Nanobody variants against a bacterial DUF4189 domain

This site on a bacterial DUF4189 domain-containing protein posed a mixed chemical problem. Its strands and loops placed exposed hydrophobic side chains among amides and charges of both signs, so a nanobody had to cover greasy patches while accommodating the polar groups beside them. All structures and changes in binding described here were computed from modelled interfaces, and none was measured.

The target sequence was: MKHIRTSLLLVAIFLPLFANAGDGYKITGKSGVMYFVAIDSSQQNNEDIYRYAVGEACAGKAICQVQYWVGSAPNSFPLTDSEVDSKLVHWQQNLNTGLRRWLVKCSASNLFASERECM

The starting nanobody was: QWQLVESGGGLVQAGGSLRLSCTASGFTFSSYYLGWYRQTAGNEREWVALIDTNGNTAYADSVKGRFTISRDNAKNTVYLQMNSLKPEDTAVYYCTAMNIGISKKDRATYWGQGTPVTVSS

In silico complex, binder last:
Amino acid sequence: MKHIRTSLLLVAIFLPLFANAGDGYKITGKSGVMYFVAIDSSQQNNEDIYRYAVGEACAGKAICQVQYWVGSAPNSFPLTDSEVDSKLVHWQQNLNTGLRRWLVKCSASNLFASERECM
Amino acid sequence: QWQLVESGGGLVQAGGSLRLSCTASGFTFSSYYLGWYRQTAGNEREWVALIDTNGNTAYADSVKGRFTISRDNAKNTVYLQMNSLKPEDTAVYYCTAMNIGISKKDRATYWGQGTPVTVSS
Repeated sequence: MKHIRTSLLLVAIFLPLFANAGDGYKITGKSGVMYFVAIDSSQQNNEDIYRYAVGEACAGKAICQVQYWVGSAPNSFPLTDSEVDSKLVHWQQNLNTGLRRWLVKCSASNLFASERECM
Repeated sequence: QWQLVESGGGLVQAGGSLRLSCTASGFTFSSYYLGWYRQTAGNEREWVALIDTNGNTAYADSVKGRFTISRDNAKNTVYLQMNSLKPEDTAVYYCTAMNIGISKKDRATYWGQGTPVTVSS
């Protein structure tokens, strides 16, 4: 029994992976105060993933912005027209002025419905 | 039609100073964060400085203490004062306007055509 479990200990990799907050986004790049983030399509309606990305990207920064795409995202400027048109969410913060807001492509998403502004 | 136009670039010896200007036409700066990027051949654009709508600033570590960004909204112009220039500051400098408005029609960021700066040793 022990040798079977020892062999399968490394084979616990066959167990289904559970999605969690850390697995739902990837910061693909940074340019100045702007971060680019890809959201896993399976998590795209999970508002917490977007907040976690802000927490990582904007830690310790007064002026910070995060742009979000589903699936793949750019890693630098300039953006292509397709990338401008497919951006889903945009976080803006400026702690010097008190600005904190979610911009959402409201034609494509219900994210942050009680607090968002539509872009 | 919108346009951002940089000026003030040129050739300068190390330790010298230059002042870059960037003027907008076709839109006004009032709701924009303004910034400067620079680019060397074969590399991606590097962020240099940003100034918000209220005049608060942020700088890349490589230029802190040497460069100062400022804005004059009445002239629709952003400036970059570059002091204590080093050969590694040699680049094409681009101004940018980052739209913080909520209009779907506006791009997030507008870019100028660039102004070259060469710092000789």

Residues are numbered sequentially along each chain, without an antibody numbering scheme. Each round was compared with the parent, meaning the best design up to that point.

Round 1 combined N56K in CDR2 with K104S in CDR3 and was predicted to impair binding. In the parent, N56 lay against target N96 and K104 against target M119. The variant could not be placed reliably on the target, so it was unclear whether lengthening one side chain or shortening the other mattered more.

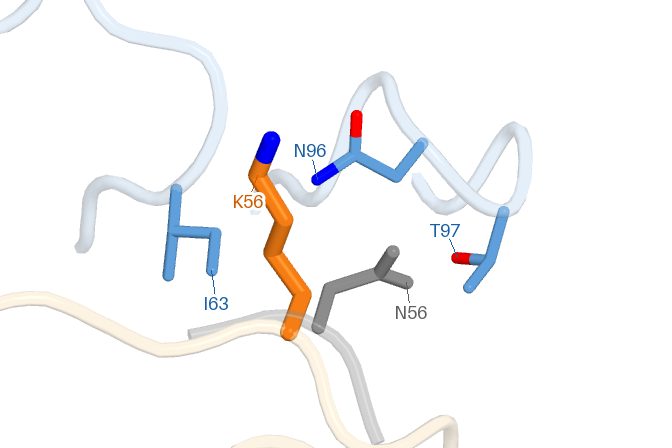
N56K near target I63, N96 and T97, with the old side chain in gray, the new one in orange and target residues in blue. In every panel, a dashed line is a polar contact in that particular model; the description keeps to bonds found in a majority of the models.

Round 2 made G101P, I102L and T109D in CDR3, for a large predicted loss. Binder I102 had rested on target L103, while G101 and T109 only grazed target R101 and F77, respectively. Proline may have restricted the loop, or aspartate may have suited the aromatic neighbour poorly, but no dependable structure was available to distinguish these ideas.

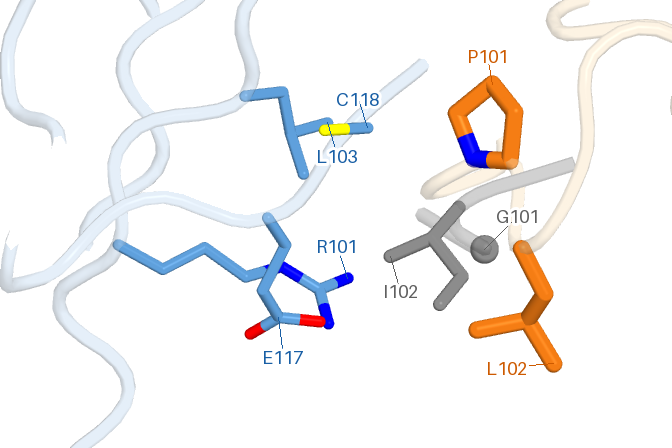
I102L and G101P, shown with target R101, L103, E117 and C118.

In round 3, L50N alone gave a far poorer predicted binder. This CDR2 leucine had packed against target V33 and I63. The variant's placement was uncertain, but a polar amide would probably be a poor partner for those aliphatic side chains, even though its size is similar to leucine's.

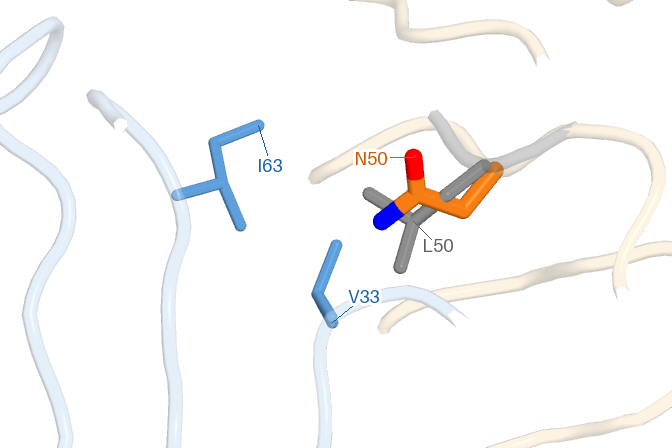
L50N beside target V33 and I63.

Round 4 tried D52R, N56Y and I102Y, with a predicted loss. Binder D52 had hydrogen-bonded to target N94, while N56 met target N96 and I102 met target L103. All three replacements were bulkier and one reversed a charge, but without a trustworthy pose, crowding remained only a possible cause.

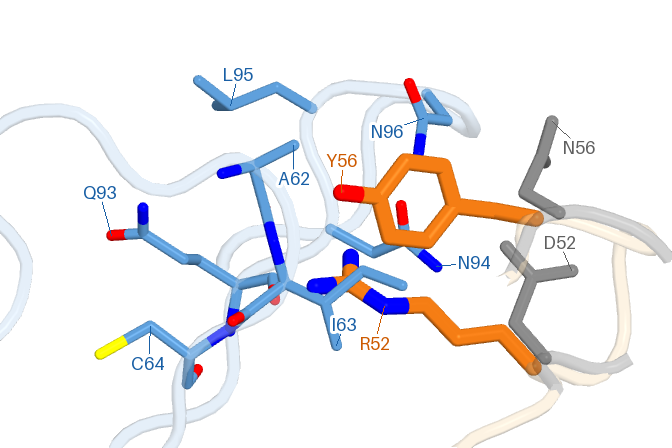
D52R and N56Y among target residues including I63, N94 and N96.

Round 5, with D52E, I100V and R107Y, was predicted to impair binding severely. Besides the D52 hydrogen bond, the parent had a bond from the I100 backbone to target R101 and a salt bridge from R107 to target D81. Tyrosine could not supply that charge pairing, although the modelled complex was too uncertain to blame any single edit.

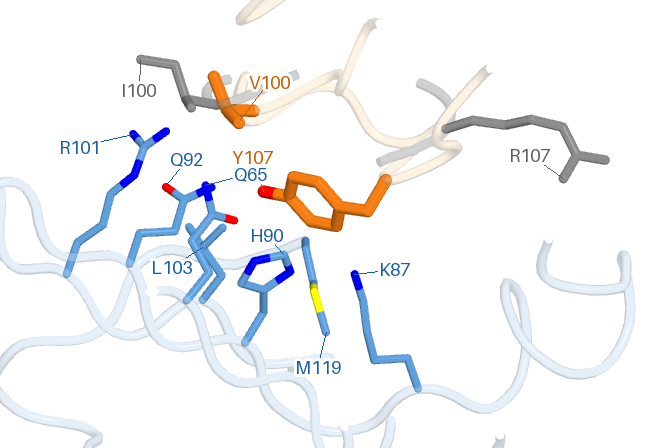
R107Y and I100V, with target residues including Q92, R101 and L103.

Round 6 introduced N54P, K104E and T109P and produced a large predicted gain. Binder P54 kept the contact with target T97, E104 had no consistent partner where lysine had touched target M119, and P109 settled against target F77, which threonine had only brushed. Better nonpolar cover of that ring was a plausible contribution, though the edits were not separated. All three were carried forward, replacing the starting design as the parent.

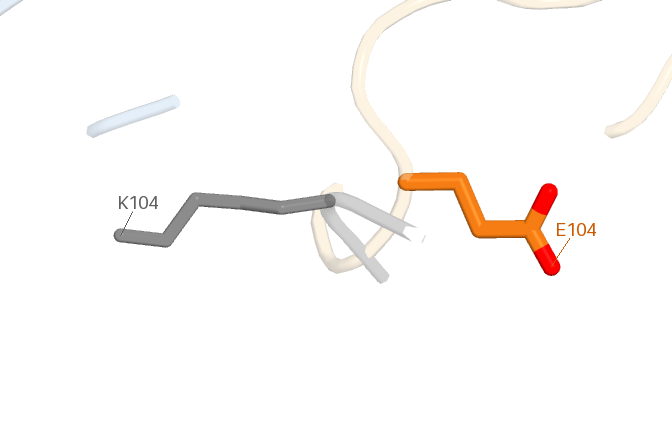
K104E, with no target residue near enough to be drawn.

Round 7 tested M98W in CDR3 and left predicted binding essentially unchanged. In this parent, methionine made only glancing contact with target M34 and Q65. Tryptophan likewise skimmed M34, and binder Y33 lost its packing on target I63. The larger ring appeared to offer no net benefit, and M98 stayed.

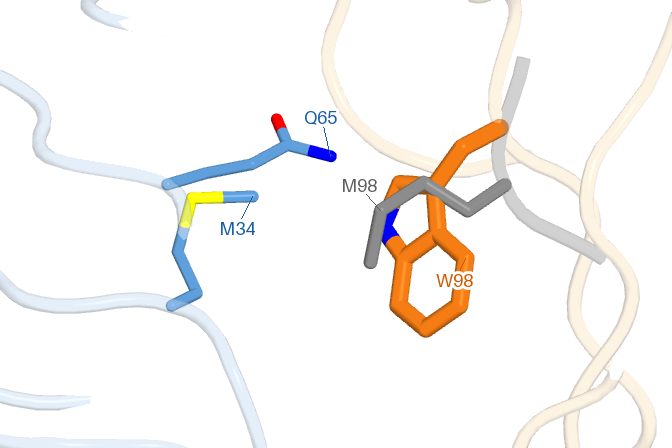
M98W near target M34 and Q65.

In round 8, P109M was predicted to improve binding. Both residues lay against target F77, and the hydrogen bond from the binder's I100 backbone to target Q92 was lost, so the contacts alone did not explain the gain. Flexible, polarizable methionine may have fitted the aromatic ring better. This variant became the parent.

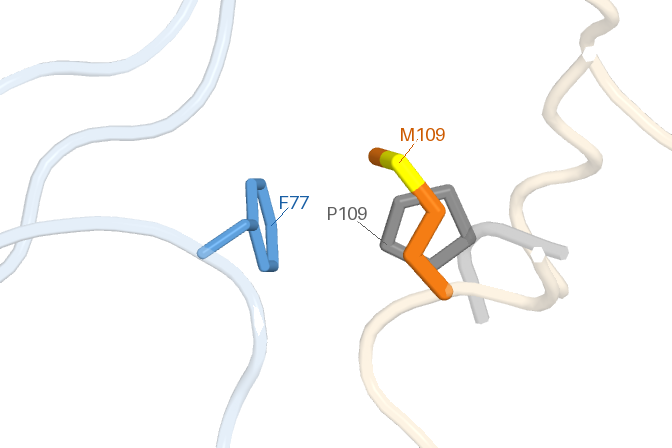
P109M beside target F77.

Round 9 paired P54D with G101D and gave a better predicted binder. Position 54 still rested on target T97, while D101 formed a salt bridge with target R101, which glycine had hardly reached. Elsewhere, the I100 backbone regained target Q92, I102 picked up target H90, R107 reached target V84, and D52 lost its packing on target I63. The new charge pair was an attractive explanation, but it was not isolated. Both edits entered the parent.

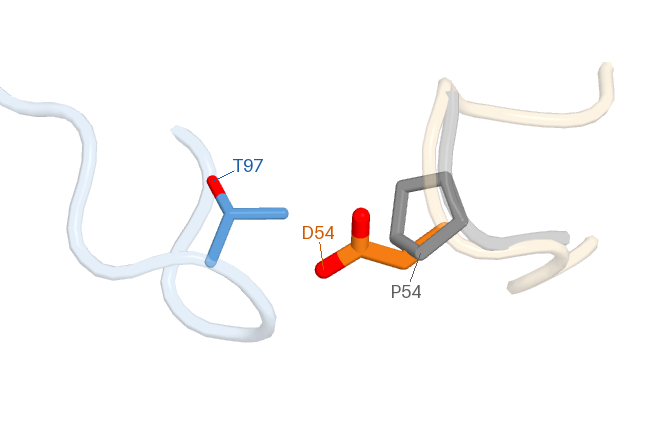
P54D beside target T97.

Round 10 made the single edit D52S, at a large predicted loss. Aspartate had hydrogen-bonded to target N94, and the serine variant had no reliable docked arrangement. Serine can also form hydrogen bonds, so the result suggested that the reach or charge of the carboxylate mattered.

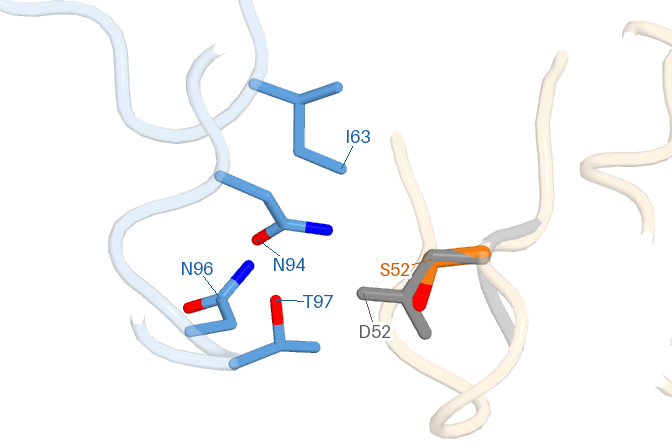
D52S with target I63, N94, N96 and T97.

Round 11 combined N56A and E104S and was predicted to impair binding greatly. By this stage the parent's E104 lay against target K105 and M119, hydrogen-bonded to target S107 and paired backbone to backbone with M119. Serine kept only a faint touch on M119, and A56 scarcely reached target N96. Binder D52 regained target I63, but that apparently did not offset shortening both side chains.

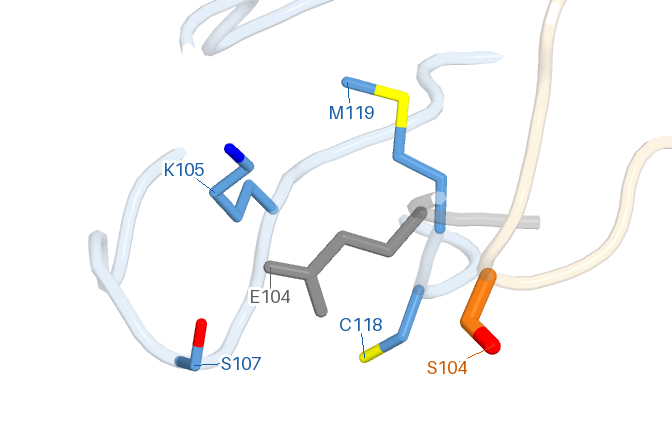
E104S near target K105, S107, C118 and M119.

Round 12 brought together D54G, D101G and E104Q, with little change in predicted binding. The contact with target T97 and the salt bridge to target R101 disappeared, and binder I102 left target H90. However, Q104 hydrogen-bonded to target K87 and H90 and lay on target L103 and M119. Binder Y33 and D52 also gained packing on target I63, as did M98 on target V33. These gains may have balanced the losses, and the parent was retained.

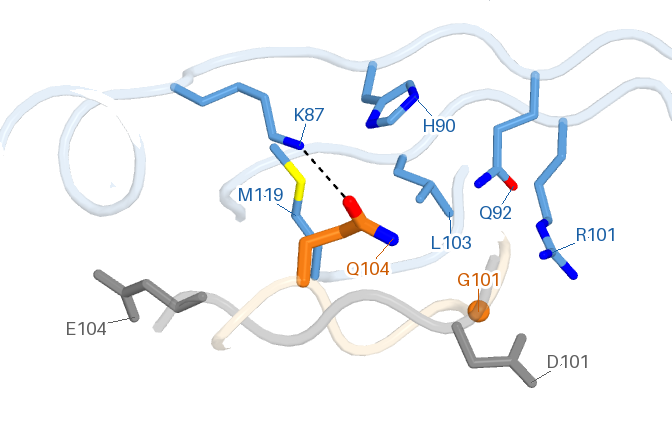
E104Q and D101G with target K87, H90, Q92, R101, L103 and M119.

In round 13, D106F gave a poorer predicted binder. The CDR3 aspartate had only grazed target V84, and phenylalanine found no stable partner. The contacts explained little, though an exposed ring or an altered loop shape could have carried a cost.

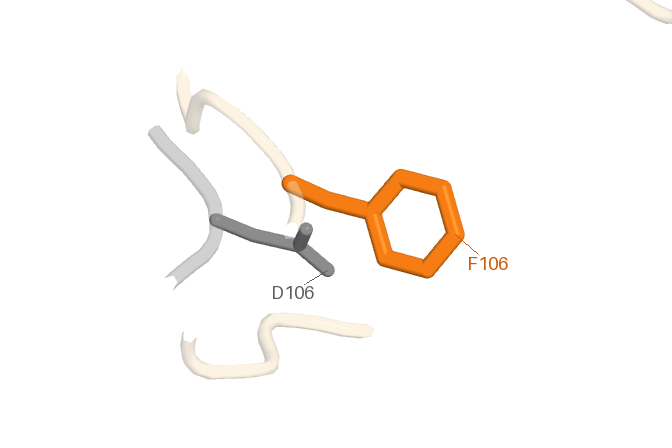
D106F, with no target residue within drawing distance.

Round 14 tested I100Y and returned a large predicted loss. Tyrosine reached target L99 and its backbone still bonded to target R101, but the bond to target Q92 was gone, along with the packing of binder E104 on target M119. Round 8 had lost the Q92 bond and still improved, so a wider disturbance of CDR3 by the ring seemed the likelier cause.

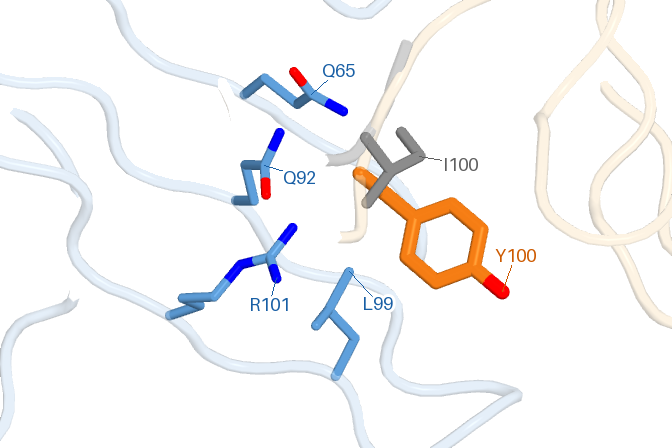
I100Y among target Q65, Q92, L99 and R101.

Round 15 paired I100Q with I102Y and yielded a far poorer predicted binder. The Q100 backbone held target R101 but lost target Q92, while Y102 stayed on target L103 and traded target H90 for M119. The loop may have fitted these strands best with compact, branched side chains, though the share of each edit was unknown.

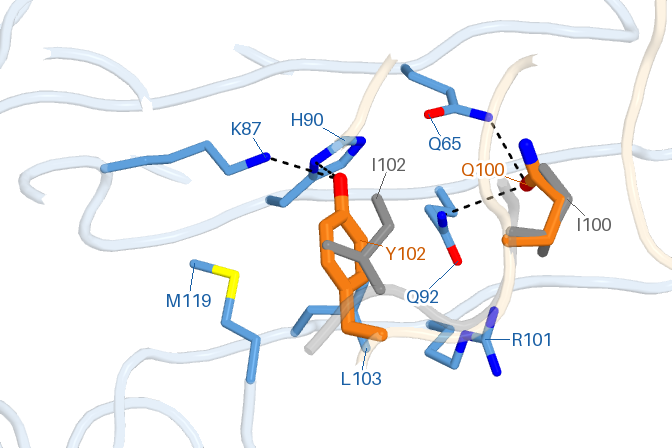
I102Y and I100Q with target residues including H90, Q92, R101, L103 and M119.

Round 16 made R107P and M109D, which were predicted to impair binding. Arginine had bridged to target D81, bonded to the backbone of target L79 and leaned on target V84. In a shifted pose, P107 instead met target F77, which D109 no longer engaged. Binder K105 took over bonds to L79 and D81, and W47 gained target V33, perhaps cushioning the loss. Meanwhile, binder Y37 lost its bond to target S31, I102 left target L103 and E104 no longer packed on target M119.

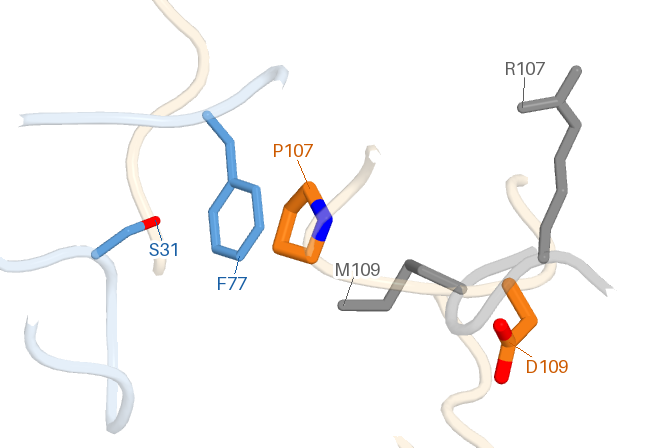
R107P and M109D with target S31 and F77.

The best design overall came from round 9. It differed from the start by N54D, G101D, K104E and T109M, and was a far better predicted binder with a confidently modelled interface.

Its sequence was: QWQLVESGGGLVQAGGSLRLSCTASGFTFSSYYLGWYRQTAGNEREWVALIDTDGNTAYADSVKGRFTISRDNAKNTVYLQMNSLKPEDTAVYYCTAMNIDISEKDRAMYWGQGTPVTVSS

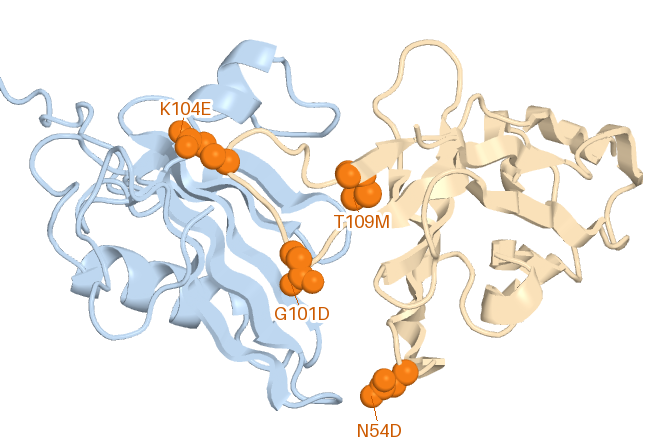
The whole final complex, with the target in pale blue, the binder in pale orange and side chains that differ from the start as orange spheres.

In CDR2, the predictions favored hydrophobic L50 against target V33 and I63, and the D52 carboxylate at target N94. In CDR3, they favored isoleucine at 100, with its backbone bonded to target Q92 and R101, and methionine at 109 on target F77. Single edits supported each of these choices. Binder Y33 and framework residues Y37, E44, W47 and W111 also contacted the target but were never varied.

Evidence from combined edits more tentatively favored N56 at target N96, I102 on target H90 and L103, a positive R107 opposite target D81, and a long polar side chain, glutamate or glutamine, at 104. Positions 54 and 98 appeared tolerant, and the D101 salt bridge was dispensable when other contacts formed. The predictions argued against asparagine at 50, serine at 52 and aromatic rings at 100 or 106, and less certainly against serine at 104 or aspartate at 109.